Q: The target is pyridoxamine 5'-phosphate oxidase from Streptomyces.

Target sequence: MFQNDAFRALDRQECLRLLAKVPVGRVVYTRQALPAVLPINFALDTDASVLLHTSPDSDLVRAIDGVVVAFEADEFDAATRSGWSVVVTGRATLVTDPVENERLSQIGPSSWMPLRDPVFVRIESEMVTGRELRGTRATR

Starting minibinder: MSEEEMLEIFEKYYKKYGEKGDFKKFKEAIVEKLAEDNKVDDYEFLWVLEKFLKKRGLTFSDLS

A model of the two together, with the target as the first chain:
Amino acid sequence: MFQNDAFRALDRQECLRLLAKVPVGRVVYTRQALPAVLPINFALDTDASVLLHTSPDSDLVRAIDGVVVAFEADEFDAATRSGWSVVVTGRATLVTDPVENERLSQIGPSSWMPLRDPVFVRIESEMVTGRELRGTRATR
Amino acid sequence: MSEEEMLEIFEKYYKKYGEKGDFKKFKEAIVEKLAEDNKVDDYEFLWVLEKFLKKRGLTFSDLS
Repeated sequence: MFQNDAFRALDRQECLRLLAKVPVGRVVYTRQALPAVLPINFALDTDASVLLHTSPDSDLVRAIDGVVVAFEADEFDAATRSGWSVVVTGRATLVTDPVENERLSQIGPSSWMPLRDPVFVRIESEMVTGRELRGTRATR
Repeated sequence: MSEEEMLEIFEKYYKKYGEKGDFKKFKEAIVEKLAEDNKVDDYEFLWVLEKFLKKRGLTFSDLS
């Protein structure tokens, strides 16, 4: 008989530490009145905002600039039925300040695929929620 | 570049590097190969790569 899994809400600092451990998350947004989800490389800035680095010509940038979106990252181990997920909700904005663009180019996130004339998008960490699932099989 | 073509490239370099546990070199090799084609976008690459990794019990974190 399987035990019920333990389920714990994470505080903001725990969520941010977990986000720092993974290289890819998902932007959740509205495209043409329908929900859309895209995977993307990201990093956290020093103010805990989520930084994306992607093509300026993408439908993503046009759809999210100035709009409140969600950003989700997770890692789960199916064998132990354990892991975590974190959601950041906040306004996404295209980074246009040349000083900020230069700073981010030197220290910010890098897409694994090379991009032409890439842009940075910042998602403010206005709300950060997360949950941890502790498995019941790993100790036996 | 089609999903099938990407998967063939991933398989080639996984045999070369990934089966030996060199996941960083595997990532570097597939990125370098796909960068030769200007039309591979970053989210399509990640979608197909995730499918490839999942079949092998790997995650993006294993490639970091």

A: The structures here are computed, so every effect on binding is a prediction rather than a measurement.

Q: With the starting binder as the template, how do the swaps Phe60Ile and Ser64Phe affect recognition? In its tail, Phe60 rests against target Pro23, Val24 and Trp112, while Ser64 only grazes Pro23 and Trp112.

A: Predicted recognition suffers badly. The binder can no longer be placed reliably, so there are no new contacts to interpret. Losing the ring at 60 may matter, but either swap could be responsible.

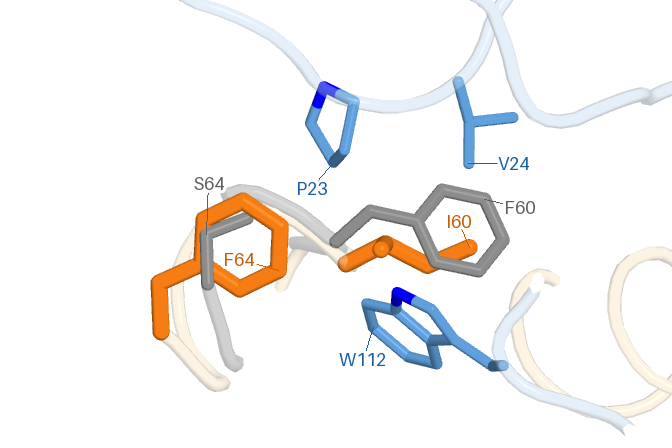
Phe60Ile and Ser64Phe, with old side chains gray, new ones orange, and target Pro23, Val24 and Trp112 blue. Here and below, any dashes link polar atoms that lie close in one sampled model; the discussion ignores those that don't recur across predictions.

Q: Is a design with Lys27Arg and Trp47Ala tighter or looser than the template? Lys27, in binder helix 2, contacts target Trp112; Trp47, in helix 3, contacts target Pro39.

A: Tighter, by prediction, and it becomes the template. Arg27 still meets Trp112, while Ala47 hardly reaches Pro39. Arginine's flat, charged end may suit the aromatic ring, though the two swaps' effects can't be separated.

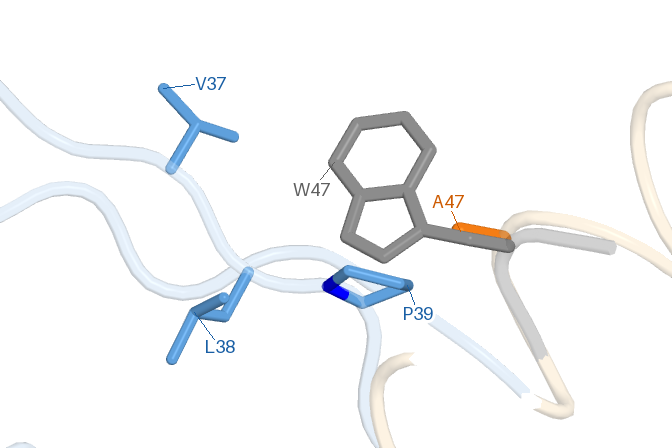
Trp47Ala beside target Val37, Leu38 and Pro39.

Q: Would Leu34Tyr with Val40Ile bind better or worse? Binder Leu34, in helix 2, and Val40, in the following loop, both touch target Met113.

A: Far worse in the prediction. Tyr34 keeps Met113, but Ile40 has no steady partner. Binder Phe45 and Leu49 lose target Trp112, and binder Asp42 loses target Leu115, suggesting that the added bulk displaces helix 3.

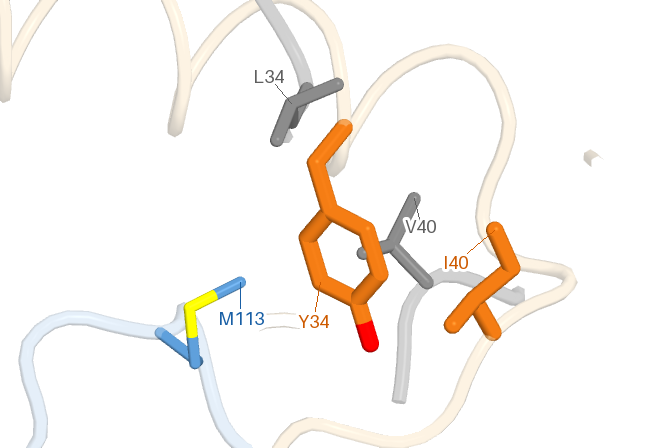
Leu34Tyr and Val40Ile beside target Met113.

Q: Binder Asp42, in helix 3, hydrogen-bonds to target Thr54 and touches Met113 and Leu115. True or false: Asp42Glu would cost some binding.

A: False; predicted binding improves, and Glu42 joins the template. It keeps the Thr54 bond, lies against Thr54 and Leu115, and adds a hydrogen bond to the target's Ser55 backbone. The extra carbon probably supplies the reach, although binder positions 31, 40 and 42 lose Met113.

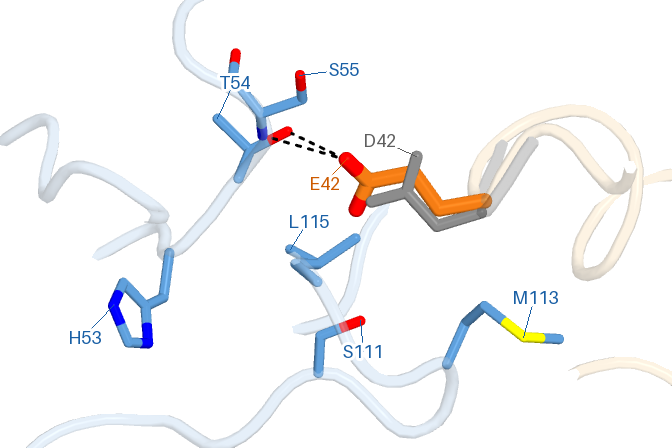
Asp42Glu with target Thr54, Ser55, Met113 and Leu115.

Q: What does Phe45Leu do to recognition? Binder Phe45, in helix 3, lies against target Trp112 and Met113.

A: Modelled recognition suffers. Leu45 holds only Met113, which binder Val31 and Glu42 now touch too. Leucine is hydrophobic, but seems too small to span both target residues.

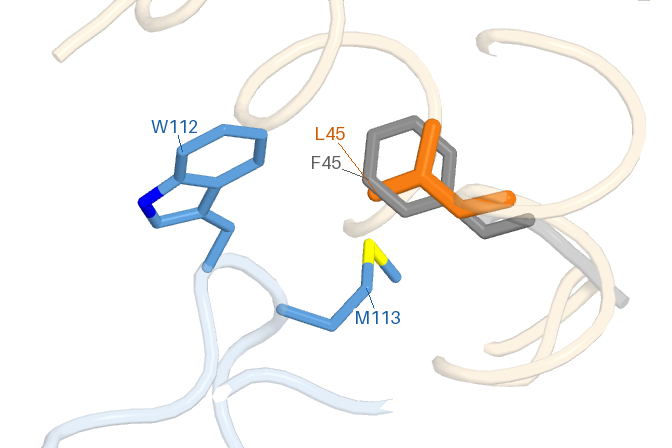
Phe45Leu beside target Trp112 and Met113.

Q: Is Asn38His with Phe45Ala tighter or looser? Binder Asn38, in a loop, has no lasting target contact, while Phe45 bridges target Trp112 and Met113.

A: Much looser, as computed. His38 finds no partner, and Ala45 keeps only Met113. Binder Leu46 and Leu49 also lose Trp112, so the missing ring may support its neighbours, though the histidine's share is unknown.

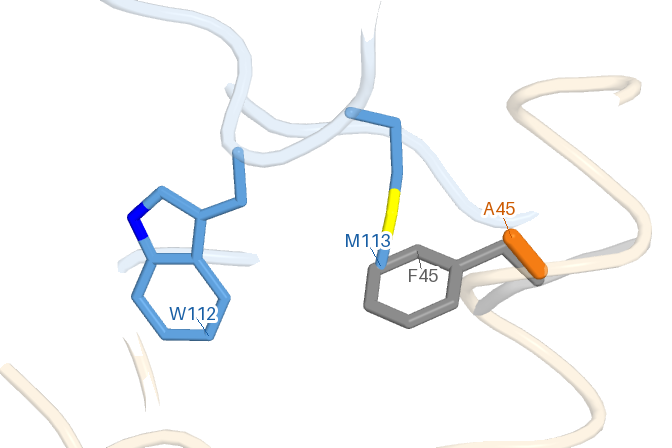
Phe45Ala beside target Trp112 and Met113.

Q: Would Arg27Glu bind better or worse than the template, whose Arg27 leans on target Trp112?

A: The prediction is far worse. Glu27 scarcely reaches the tryptophan. A long, positive side chain probably suits that electron-rich ring better than a shorter, negative one, which fits lysine also making the contact.

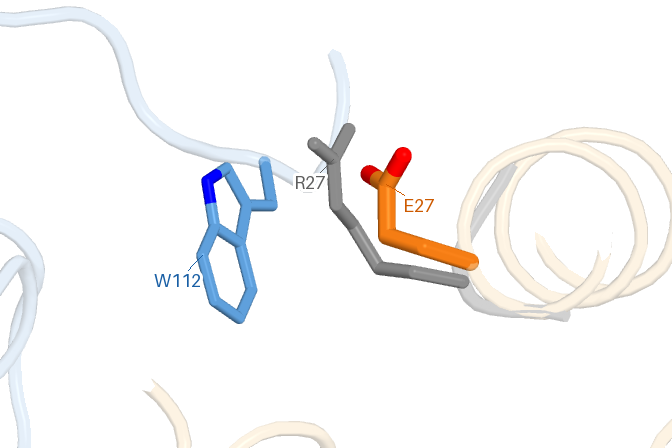
Arg27Glu beside target Trp112.

Q: In binder helix 3, Leu46 touches target Val24, Pro39, Ile40 and Trp112, and Leu49 touches Trp112. True or false: Leu46Tyr with Leu49Ile would cost binding.

A: True, and the predicted loss is large. Tyr46 keeps its partners and adds target Asn41, but Ile49 loses Trp112, and binder Glu42 loses its Ser55 bond and its packing against Thr54 and Leu115. The bigger ring or the differently branched isoleucine may shift the helix.

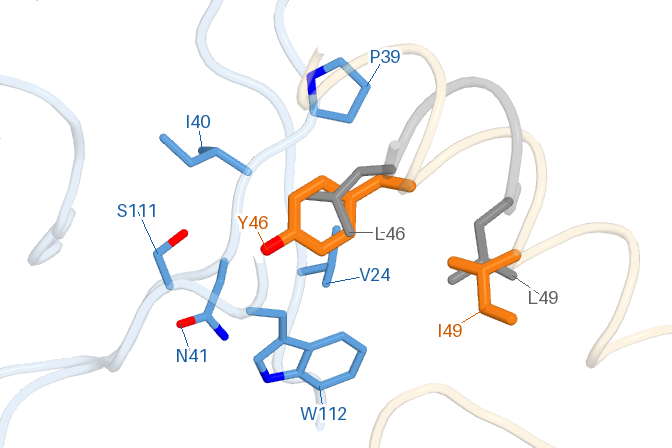
Leu46Tyr and Leu49Ile with target Val24, Pro39, Ile40, Asn41 and Trp112.

Q: How does recognition respond to Asn38Trp with Glu42Leu? Binder Asn38 has no steady partner; Glu42 bonds to target Thr54 and Ser55 and touches Leu115.

A: It is predicted to suffer. Trp38 reaches target Pro114, Leu115 and Arg116, but Leu42 touches only Met113. Leucine's side chain cannot hydrogen-bond, and the new packing probably fails to compensate.

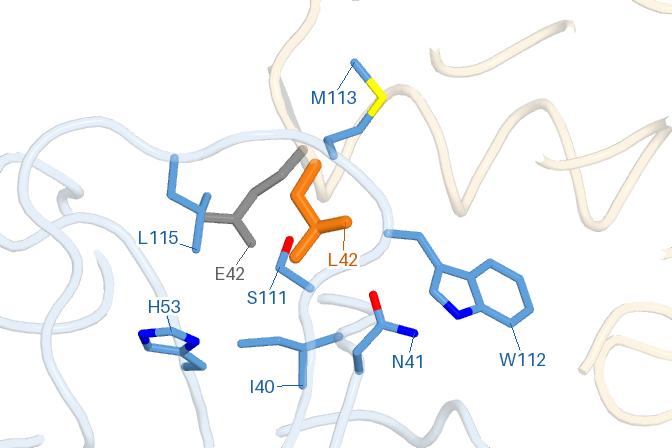
Glu42Leu with target Ser111, Trp112, Met113 and Leu115.

Q: Is Val31Gly with Leu34Phe tighter or looser? In binder helix 2, Val31 meets target Trp112 and Leu34 meets target Met113.

A: Tighter in the prediction, so both swaps enter the template. Phe34 rests on Met113, while Gly31 only brushes target Trp112, Met113 and Pro114. Binder Leu46 loses Trp112, and Glu42 loses packing against Thr54, so the contacts don't explain the gain. Perhaps glycine makes room for a ring, room that Tyr34 lacks in the design retaining Val31.

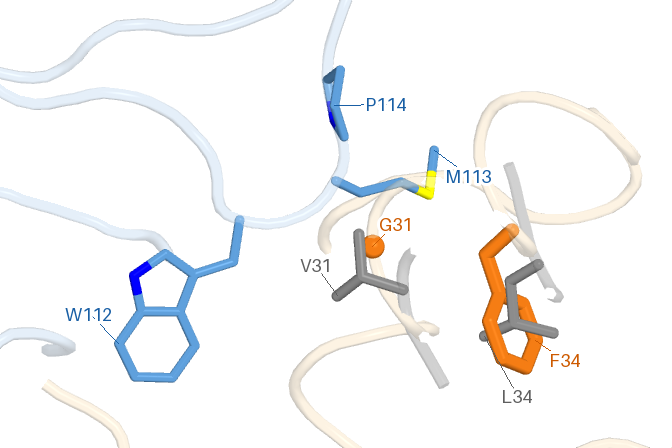
Val31Gly and Leu34Phe with target Trp112, Met113 and Pro114.

Q: Would Phe45Ile bind better or worse? In this template, Phe45 still spans target Trp112 and Met113.

A: Worse, as modelled. Ile45 keeps only Met113, binder Phe34 moves from Met113 to Pro114, and Glu42 loses its Ser55 bond. Like leucine and alanine, isoleucine misses Trp112, which points to a need for the ring's reach.

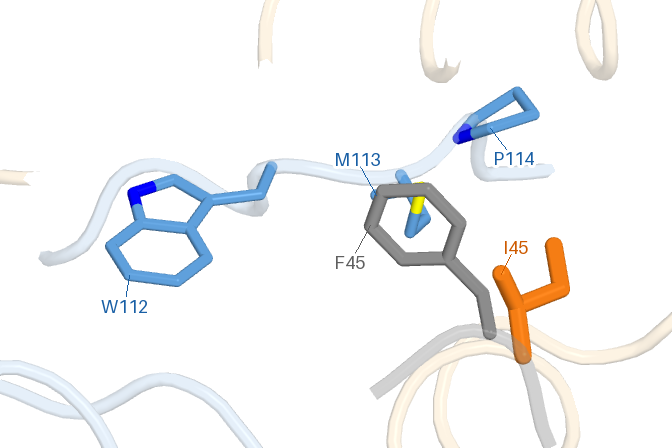
Phe45Ile with target Trp112, Met113 and Pro114.

Q: Binder Ala47 only skims target Pro39. True or false: Ala47Lys would cost binding.

A: False; predicted binding is about the same, and the template keeps alanine. Lys47 does settle against Pro39, as the original tryptophan does, so that contact seems to be worth little from this position.

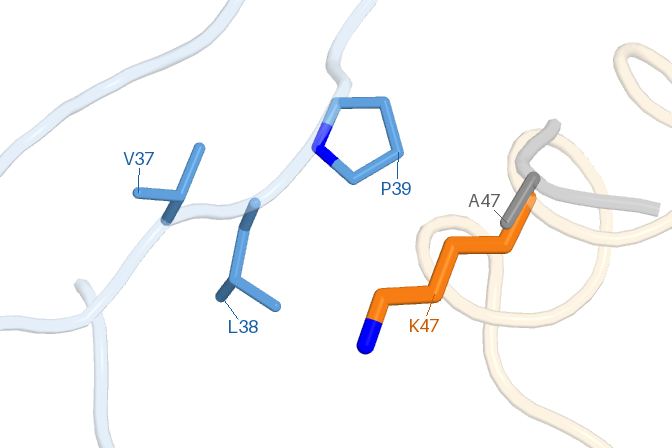
Ala47Lys beside target Val37, Leu38 and Pro39.

Q: What is the effect of Ala35Val with Asp41Ile on recognition? Ala35, in binder helix 2, sits against target Pro114, and the binder's loop residue Asp41 grazes target Met113.

A: Computed recognition falls sharply. Val35 touches both Met113 and Pro114, while Ile41 stays marginal. Binder Glu42 trades its Ser55 bond for one to target Ser111, and binder Tyr43 loses target Ile40 and Thr54. Extra bulk at 35 or the loss of aspartate just before helix 3 may disturb this polar network.

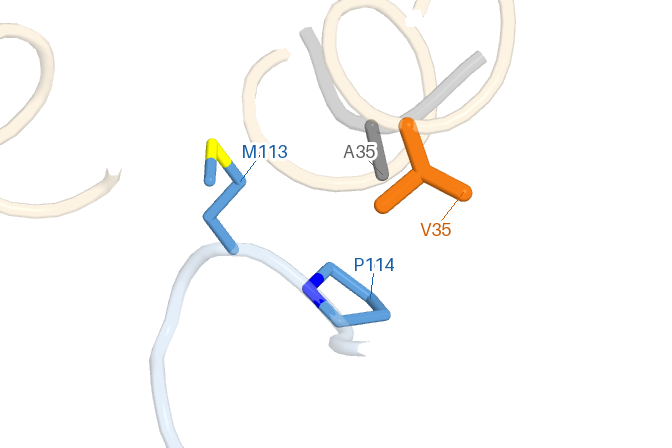
Ala35Val beside target Met113 and Pro114.

Q: Is Tyr43Leu tighter or looser? In the template's helix 3, Tyr43 contacts target Leu38, Ile40, Ser58 and Leu60, and hydrogen-bonds to Thr54 and Ser58.

A: It is expected to be looser. Leu43 retains only Ile40 and Leu60, with neither hydrogen bond. This partly polar patch apparently suits a ring tipped with a hydroxyl.

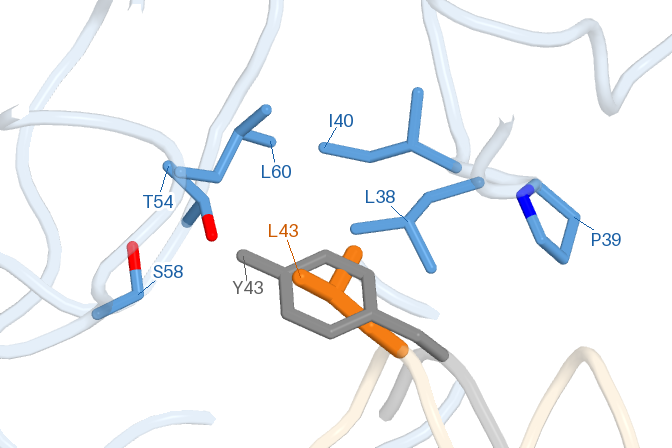
Tyr43Leu with target Leu38, Ile40, Thr54, Ser58 and Leu60.

Q: Would Leu63Val bind better or worse? Leu63, in the binder's tail, touches target Trp112.

A: Neither; the prediction is about the same, and leucine stays. Val63 still reaches Trp112, and binder Ser64 gains target Pro23. The tail can probably adjust to a smaller hydrophobic residue.

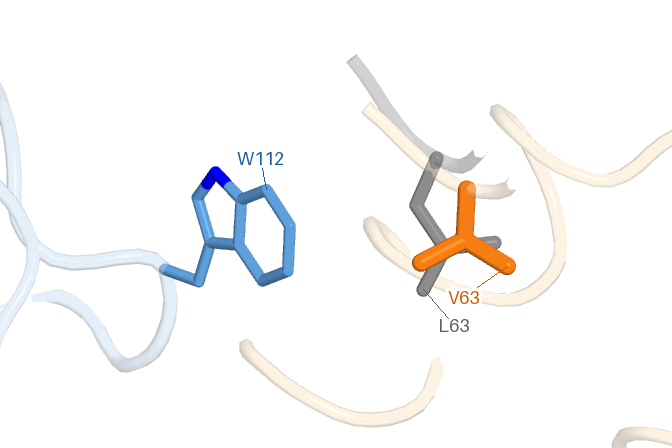
Leu63Val beside target Trp112.

Q: Binder Gly31 brushes target Trp112, Met113 and Pro114, while Glu42 bonds to target Thr54 and Ser55 and touches Leu115. True or false: Gly31Val with Glu42Phe would cost binding.

A: True; predicted binding drops greatly. Val31 meets Trp112, and Phe42 lies on Trp112 and Met113 without either hydrogen bond. Binder Tyr43 loses target Ser58, and Phe45 loses Trp112. Lost polar anchoring and crowding near the tryptophan are both plausible causes.

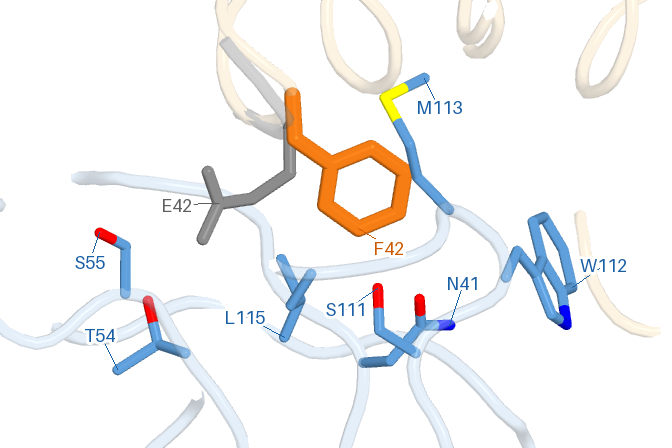
Glu42Phe with target Thr54, Ser55, Trp112 and Met113.

Q: Which design comes out best overall?

A: The one carrying Lys27Arg, Val31Gly, Leu34Phe, Asp42Glu and Trp47Ala. It is predicted to bind far better than the start, with a confidently modelled interface.

Its sequence: MSEEEMLEIFEKYYKKYGEKGDFKKFREAIGEKFAEDNKVDEYEFLAVLEKFLKKRGLTFSDLS

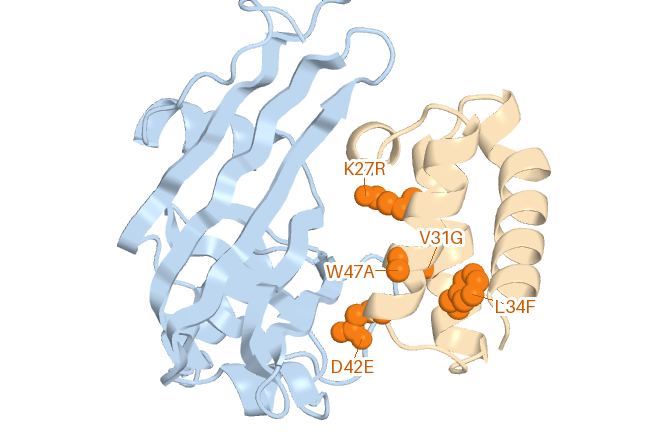
The final complex, with the target pale blue, the binder pale orange and side chains that differ from the start as orange spheres.

Q: What does this target want from a binder?

A: The predictions favor enclosing the target's Trp112 to Pro114 loop. Binder Arg27, Phe45, Leu49, Phe60 and Leu63 surround Trp112, with the clearest evidence for a long, positive side chain at 27 and an aromatic ring at 45. Along Met113 and Pro114, they favor binder Phe34 paired with Gly31, and probably a small residue at 35.

They also favor polar anchors on the binder: glutamate at 42, reaching target Thr54 and Ser55, and tyrosine at 43, bonding to target Thr54 and Ser58. Binder Leu46 covers target Val24, Pro39 and Ile40. Binder Glu50 pairs with target Arg26, and binder Thr59 and Ser61 bond to target Glu75, though no swap tests these three.

Binder positions 47 and 63 tolerate some change. The predictions argue against a negative charge at 27, aliphatic replacements at 43 or 45 and, judging from paired swaps, hydrophobic residues at 42 or bulk that adds contacts at the expense of these anchors.